A tyrosine sat one residue from the end of the target, a DUF5615 family PIN-like protein from a Dehalococcoidia bacterium. Its strand, together with nearby helices and loops, formed the site for an antibody Fv. Every structure here was computed, as was every verdict on whether a mutation helped binding; nothing was measured.

Target: MTAVRFMLDEHIHKGVAAGLRREGIESATVHELGRRTASDASHLEFGRQAGWVLVTFDGRLVGLATAMPEHAGVVLGRDQVHSVGQLVRSLAAIAAAQTMESFRSRVLYL

Starting Fv: VH: EVQLVQSGAEVKKPGASVKVSCKASGYTFIIYNIYWVRQAPGQGLEWIGEIYPVTDITNFNEKFKSRATLTVDTSTSTAYLELSSLRSEDTAVYYCARQPDPYYWGQGTLVTVSS VL: DIQMTQSPSSLSASVGDRVTITCKASQNIYVLLAWFQQKPGKAPKGLIYSASSLESGVPSRFSGSGSGTDFTLTISSLQPEDFATYYCQQFLDVPFTFGQGTKVEIK

Here is the predicted structure of the unmutated complex.
């Protein structure tokens, strides 16, 4: 069973990645992973291949994810609803309760 | 198996308050939002609000915001809706639901407000 | 608030008929829409999430389609247990509003 790790959309405050790493949870921004393309579909496919749960504020990504045969999982948050600390707490709770295997092809809404 | 079990029917007078409980089992309570929905007799479904158990963040339909309180007790995996200043038009079946993937609904709690 | 408009409000159909119900959102909601079935005296039951994804245990005669503002629930061959009221609900923004419902009745 593999621990959940989070790939953060470029619109997610970098403090979220730092907060997750402080909790011992592997996380990275799409920028840190060297992703220069603007394509949301490419982020989902990379997450599928490399084992990253995608965290995003973009509801369009849910449509793309559900069109795939499988993906590594998506967490859809709402911009301006969560503070950095609240988003870290929510994502940490997900990582504590789930594995990469149990979260595969799922969409969780925050 | 996932279950949401709600408290029993209530009869209230106008001006009173009611508190409906929703006990969850069969899943990890804290990572899923709980929605509250009501249905007046012969009417459609009306979304009341939601609560995030990890953070206690709540969001409400503005119609209910001044009278509704949502809470959770994570030690018992139980969510609560409290609705105050009840009126006859608050007579409805009140449901809790866990957000999708998949959706699970409680059995409903009939609240009757009559003088 | 995002308004969800279902049509028709009711329909009569026979067992075996193809039934189509539509739901229109007042603004783009992408695929953030679910469909529910409700029988009298019962809690709603989830059918479809994210516009087109069938919930576990839901018969394959149910399907959902659409994105943006226009969404469709289809029952390919109506069965006796499918006579119920159907609702759509959007999940883009609070309040997470429902359509008015579509009652499917025996002809």
């Amino acid at each position: 069973m593999t621990a959940v790790r989070f790939m953060l959309d470029e619109h997610i405050h970098k403090g979220v990645a730092a907060g997750l790493r402080r909790e011992g949870i592997e996380s990275a921004t799409v920028h840190e992973l060297g992703r220069r393309t603007a394509s949301d579909a490419s982020h989902l496919e990379f997450g599928r291949q490399a084992g990253w749960v995608l965290v995003t504020f973009d509801g369009r990504l849910v449509g793309l994810a559900t069109a795939m045969p499988e993906h590594a999982g998506v967490v859809l948050g709402r911009d301006q609803v969560h503070s950095v600390g609240q988003l870290v707490r929510s994502l940490a709770a997900i990582a504590a309760a789930q594995t990469m295997e149990s979260f595969r092809s799922r969409v969780l809404y925050l | 198996e996932v279950q949401l079990v709600q408290s029993g029917a209530e009869v209230k007078k106008p001006g009173a308050s009611v508190k409906v409980s929703c006990k969850a089992s069969g899943y990890t309570f804290i990572i899923y939002n709980i929605y509250w929905v009501r249905q007046a007799p012969g009417q459609g479904l009306e979304w009341i609000g939601e609560i995030y158990p990890v953070t206690d963040i709540t969001n409400f339909n503005e119609k209910f915001k001044s009278r509704a309180t949502l809470t959770v007790d994570t030690s018992t995996s139980t969510a609560y809706l409290e609705l105050s200043s009840l009126r006859s038009e608050d007579t409805a079946v009140y449901y809790c639901a866990r957000q999708p993937d998949p959706y699970y609904w409680g059995q409903g709690t009939l609240v009757t407000v009559s003088s | 608030d995002i308004q969800m408009t279902q049509s028709p409000s009711s329909l009569s159909a026979s067992v075996g008929d193809r039934v189509t119900i539509t739901c229109k959102a007042s603004q783009n909601i992408y695929v953030l829409l679910a469909w529910f079935q409700q029988k009298p005296g019962k809690a709603p039951k989830g059918l479809i999430y994210s516009a087109s994804s069938l919930e576990s245990g839901v018969p394959s005669r149910f399907s959902g389609s659409g994105s943006g503002t226009d969404f469709t629930l289809t029952i390919s061959s109506l069965q006796p247990e499918d006579f119920a009221t159907y609702y759509c609900q959007q999940f883009l923004d609070v309040p997470f509003t429902f359509g008015q419902g579509t009652k499917v009745e025996i002809k």

Numbering runs sequentially along each chain. Antibody residues are marked VH or VL, and unmarked residues are the target's. Each step was compared with the parent sequence, the best design up to then.

The first step, VH Y32R with VH Y52N, was predicted to bind far worse. In CDR-H1, VH Tyr32 had hydrogen-bonded to Arg106 and lain against Leu108. In CDR-H2, VH Tyr52 had touched His82 and Leu110 and hydrogen-bonded to Arg78 and the Leu110 backbone. No reliable pose emerged, perhaps because both rings were gone and a positive charge now faced Arg106.

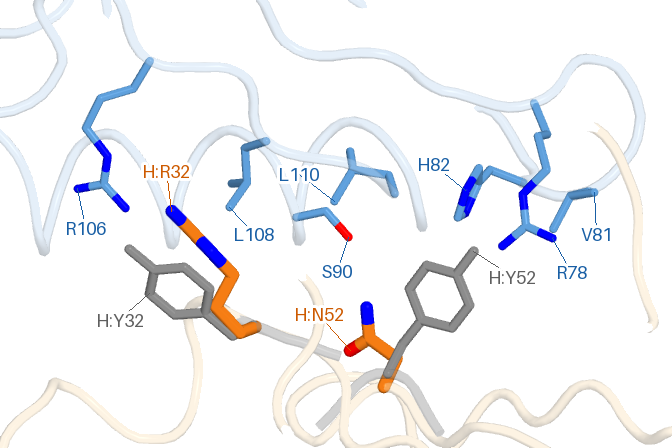
VH Y32R and Y52N overlaid on the parent pose near Arg78, Arg106 and Leu110, with old side chains gray, new ones orange and target residues blue. In every panel, a dashed line is a polar contact in that particular model; some don't hold up in repeat predictions, and the text doesn't count them.

VH Q99F with VH D101E yielded a binder expected to grip far less firmly. These CDR-H3 residues had hydrogen-bonded to the backbone of Tyr109 and Val107, respectively. The variant could not be placed with confidence. Phenylalanine lacks a polar side chain, and glutamate may have overreached.

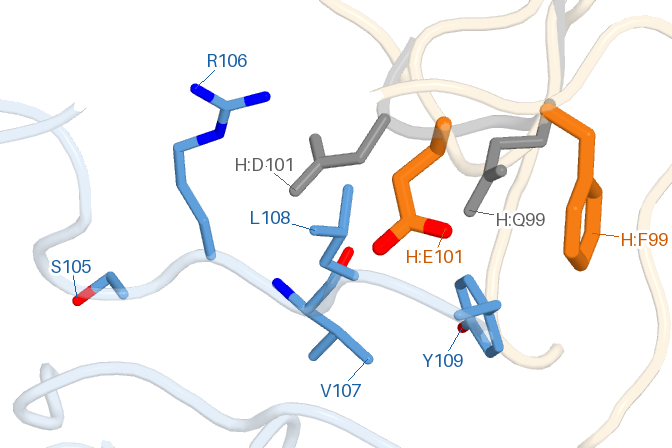
VH Q99F and D101E overlaid on the parent pose beside Val107 and Tyr109.

VH I31F with VH Y52R was likely a major setback. VH Ile31 of CDR-H1 had nestled against Ala93, Ile94 and Ala97 on a helix. The new pose was uncertain, but phenylalanine could have crowded that patch, and arginine could have repelled Arg78.

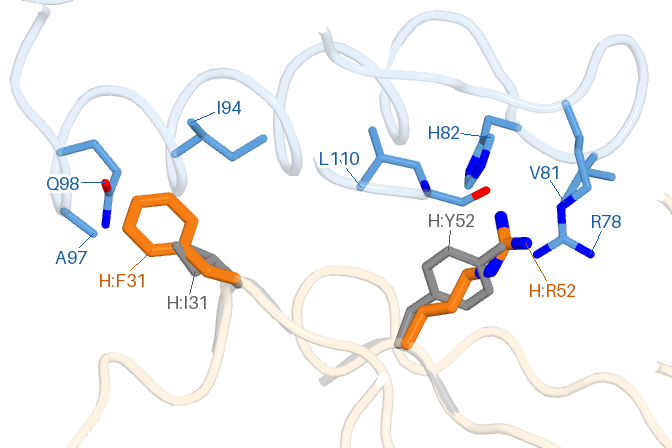
VH I31F and Y52R overlaid on the parent pose near Ile94, Ala97 and Arg78.

The VH I57V and VH P100E substitutions sharply reduced predicted affinity, leaving no dependable pose. VH Ile57 of CDR-H2 had rested on His82 and Gln86, and VH Pro100 of CDR-H3 on Tyr109. Valine has less reach, while glutamate trades a rigid, nonpolar ring for a flexible acid.

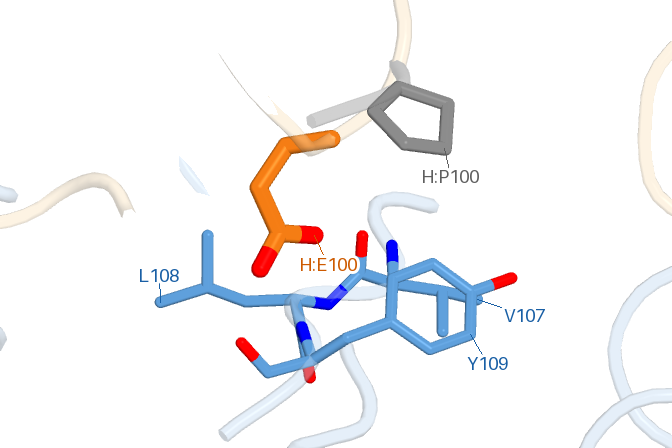
VH P100E overlaid on the parent pose beside Leu108 and Tyr109.

Next, VH I31L with VL S53N was computed to bind far worse. VL Ser53 of CDR-L2 had only grazed Thr66. Leucine branches differently from isoleucine and may have fitted the Ala93–Ala97 patch poorly, though no trustworthy pose was available to show it.

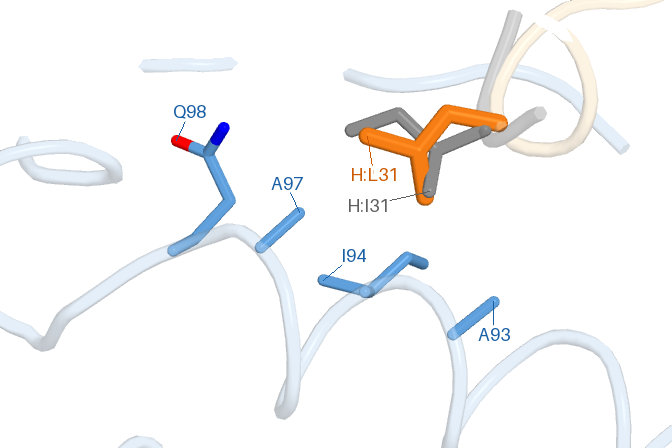
VH I31L near Ala93, Ile94 and Ala97.

VL V31Q with VL F96W gave a much weaker modelled grip and no convincing pose. VL Val31 of CDR-L1 had sat against Val62 and Gly63, while VL Phe96 of CDR-L3 had brushed Arg78. Glutamine plausibly mismatched that nonpolar helix face, or tryptophan needed too much room.

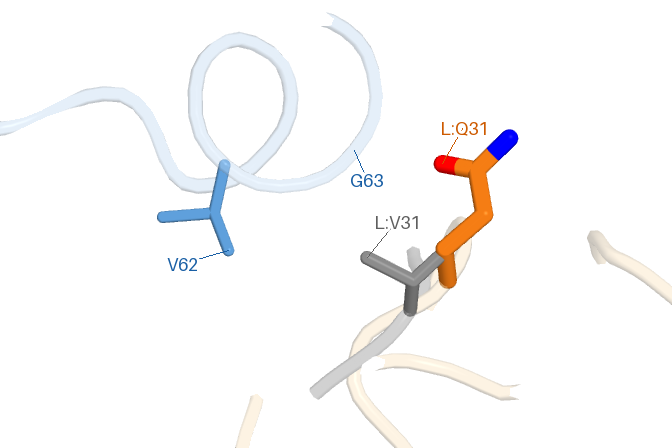
VL V31Q beside Val62 and Gly63.

VH Y52I with VH V54K was probably a large step backward, and its placement was unresolved. Isoleucine could not supply the tyrosine's side-chain hydrogen bonding. VH Val54 of CDR-H2 had leaned on Arg89, where lysine risked repulsion.

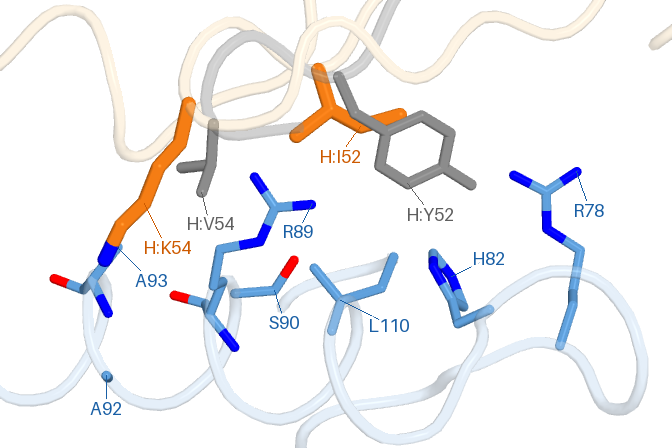
VH Y52I and V54K overlaid on the parent pose near Arg78, His82 and Arg89.

Pairing VH Y32E with VH D101W cut predicted affinity steeply and produced no credible pose. Glutamate might have complemented Arg106, but it gave up the ring against Leu108. Tryptophan put bulk where aspartate had bonded to the Val107 backbone.

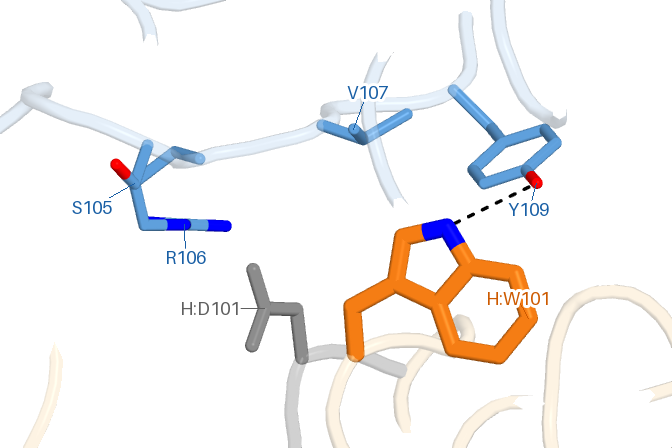
VH D101W beside Arg106, Val107 and Tyr109.

The VL S53N and VL L92G variant was predicted to bind about as well as the parent sequence, which was kept. Asparagine grazed Thr66 as serine had, and glycine in CDR-L3 lost only a faint touch on Arg78. This tolerance pointed to VH I31L as the likelier cause of the earlier loss involving VL S53N.

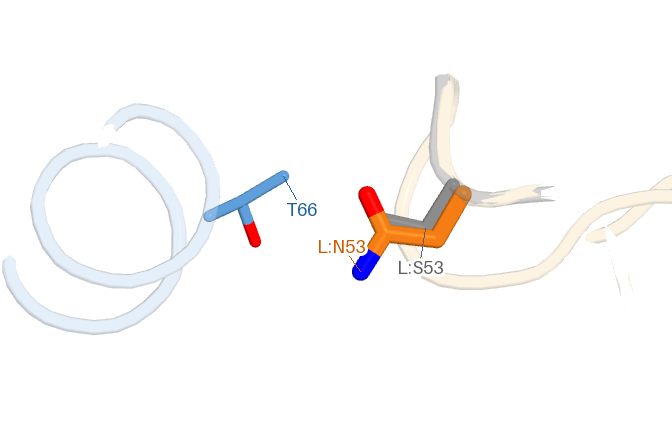
VL S53N beside Thr66.

VH I57L with VL S53K yielded a firmer predicted grip and became the parent sequence. Leucine kept the His82 contact but exchanged Gln86 for Val81, a natural hydrophobic partner. The longer lysine lay along Thr66 and hydrogen-bonded to its backbone. Either could have supplied the gain.

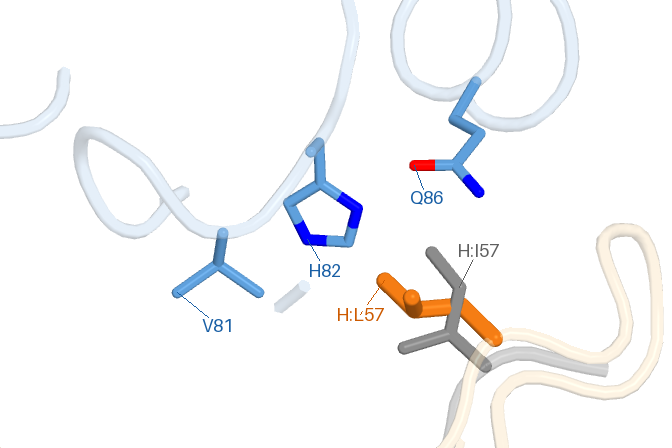
VH I57L near Val81, His82 and Gln86.

VH T28W with VH N59L was likely a severe setback. VH Thr28 of CDR-H1 had rested on Ala97, and VH Asn59 of CDR-H2 had skimmed Arg78 and Val81. No pose was secure; tryptophan may have been too large, or leucine a poor neighbour for arginine.

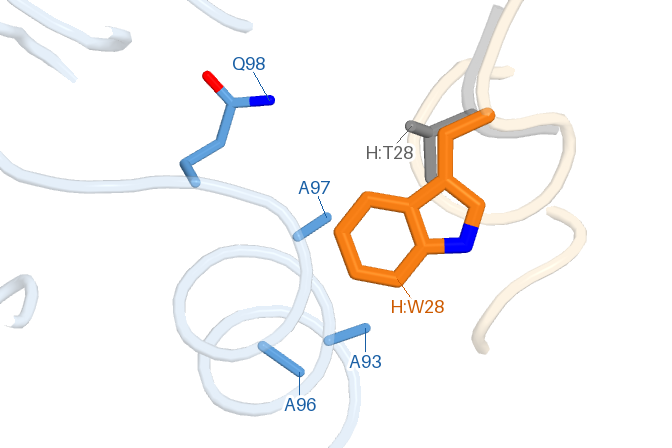
VH T28W overlaid on the parent pose near Ala97 and Gln98.

The VH D56G and VH Q99E substitutions greatly lowered computed affinity and left the pose in doubt. VH Asp56 made no lasting contact, though glycine could have loosened CDR-H2. VH Gln99 had lain against Tyr109 and bonded to its backbone. Glutamate, like phenylalanine earlier, lacked the amide's hydrogen-bond donor.

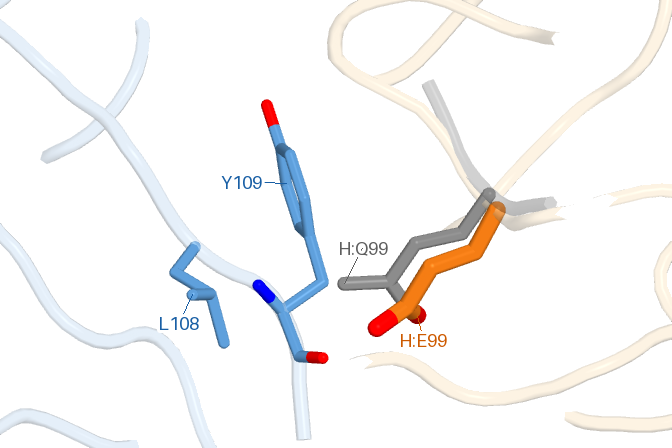
VH Q99E overlaid on the parent pose beside Leu108 and Tyr109.

With VH Y103F and VL F91Y, binding was predicted to be far better, and both were carried forward. VH position 103 in CDR-H3 made no steady target contact before or after, and either ring at VL position 91 in CDR-L3 pressed on Tyr109. Around that target residue, VL Leu32 gained a contact and VL Ser50 lost a hydrogen bond. This suggested repacking, but hardly explained so large a gain.

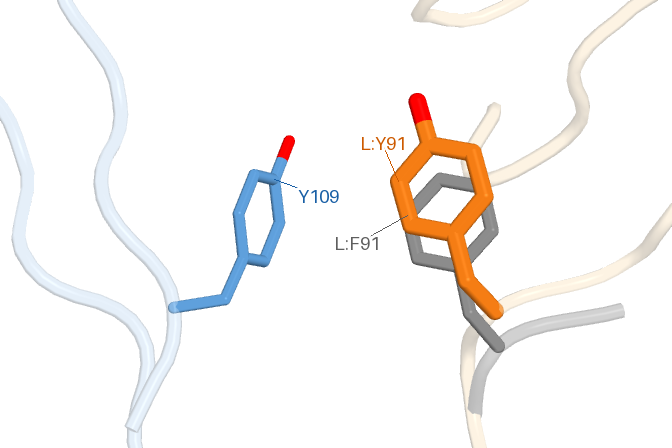
VL F91Y beside Tyr109.

VH Y52Q with VH P100L gave a binder expected to hold far less tightly. Leucine still met Tyr109. Glutamine found a hydrogen bond to Ser90 but lost the tyrosine's contacts with Arg78, His82 and Leu110, and VH Val54 slipped off Arg89. The missing ring seemed the likelier cause.

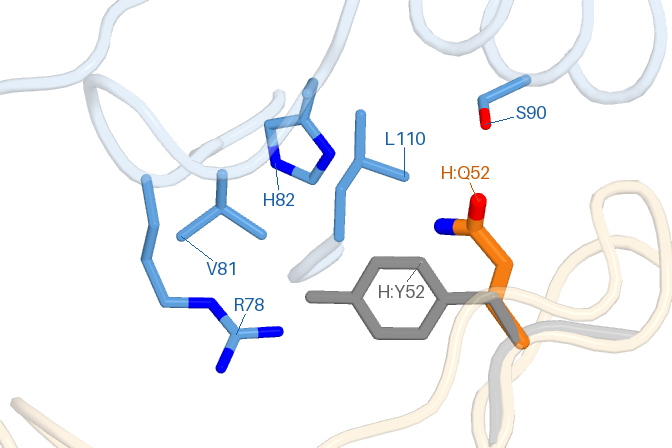
VH Y52Q among Arg78, His82, Ser90 and Leu110.

VH L57G with VL Y30N was likely a setback. Glycine had no side chain to cover Val81 and His82, while asparagine in CDR-L1 still met Gly59 and Arg60, as tyrosine had. The lost leucine packing offered the simpler explanation.

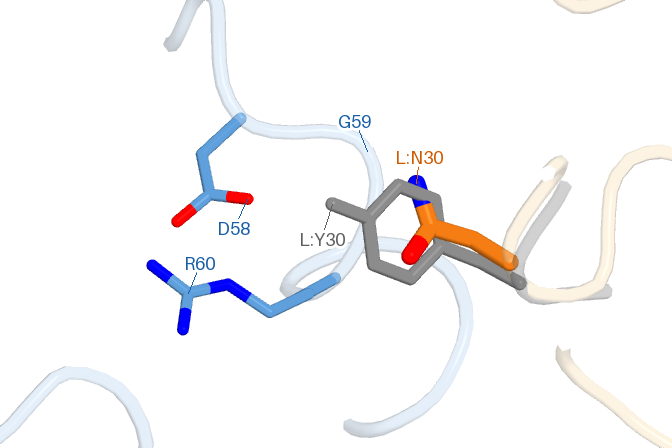
VL Y30N beside Gly59 and Arg60.

The VH N33A and VH I34M substitutions in CDR-H1 enhanced predicted affinity and were kept. Alanine gave up faint contacts with Tyr109 and Leu110, neither residue at VH position 34 steadily touched the target, and VH Ile31 lost Ala97. The contacts did not explain the gain; the loop may simply have settled better.

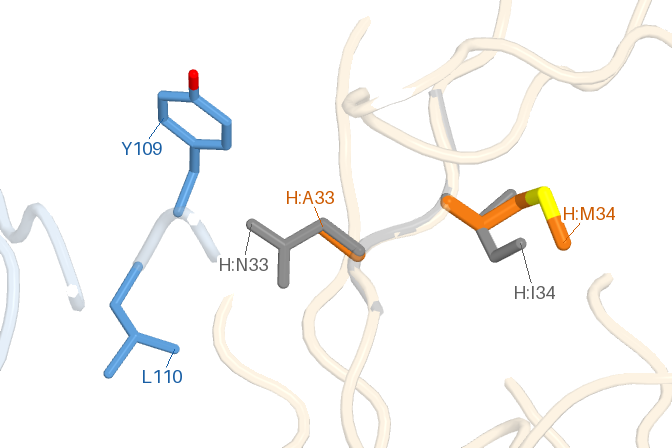
VH N33A and I34M near Tyr109 and Leu110.

That variant was the best overall, carrying VH N33A, I34M, I57L and Y103F with VL S53K and F91Y. It had a confidently modelled interface and was predicted to bind far better than the starting Fv.

Final Fv: VH: EVQLVQSGAEVKKPGASVKVSCKASGYTFIIYAMYWVRQAPGQGLEWIGEIYPVTDLTNFNEKFKSRATLTVDTSTSTAYLELSSLRSEDTAVYYCARQPDPFYWGQGTLVTVSS VL: DIQMTQSPSSLSASVGDRVTITCKASQNIYVLLAWFQQKPGKAPKGLIYSASKLESGVPSRFSGSGSGTDFTLTISSLQPEDFATYYCQQYLDVPFTFGQGTKVEIK

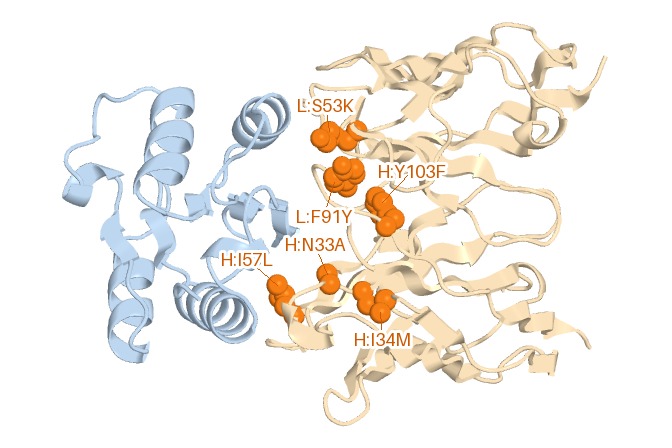
The final complex, with the target pale blue, the Fv pale orange and side chains changed from the start as orange spheres.

The predictions favored a binder that enclosed Tyr109, packing it with VH Pro100, VL Leu32 and VL Tyr91 and offering hydrogen bonds from VH Gln99 and VH Asp101. They favored tyrosines on either side: VH Tyr32 for Arg106 and Leu108, and VH Tyr52 for Arg78, His82 and Leu110, with VH Glu50 forming a salt bridge to Arg78. Aliphatic side chains suited the remaining patches: VH Ile31 at Ala93 and Ile94, VH Val54 at Arg89, VH Leu57 at Val81 and His82, and VL Val31 at Val62 and Gly63. At the rim, VL Lys53 reached Thr66.

The predictions disfavored variants that replaced either VH tyrosine, altered VH residues 99 to 101, set positive charges beside the target's arginines, or added bulk against the Ala93–Ala97 helix. Since mutations always came in pairs, these preferences remained inferences for any single position.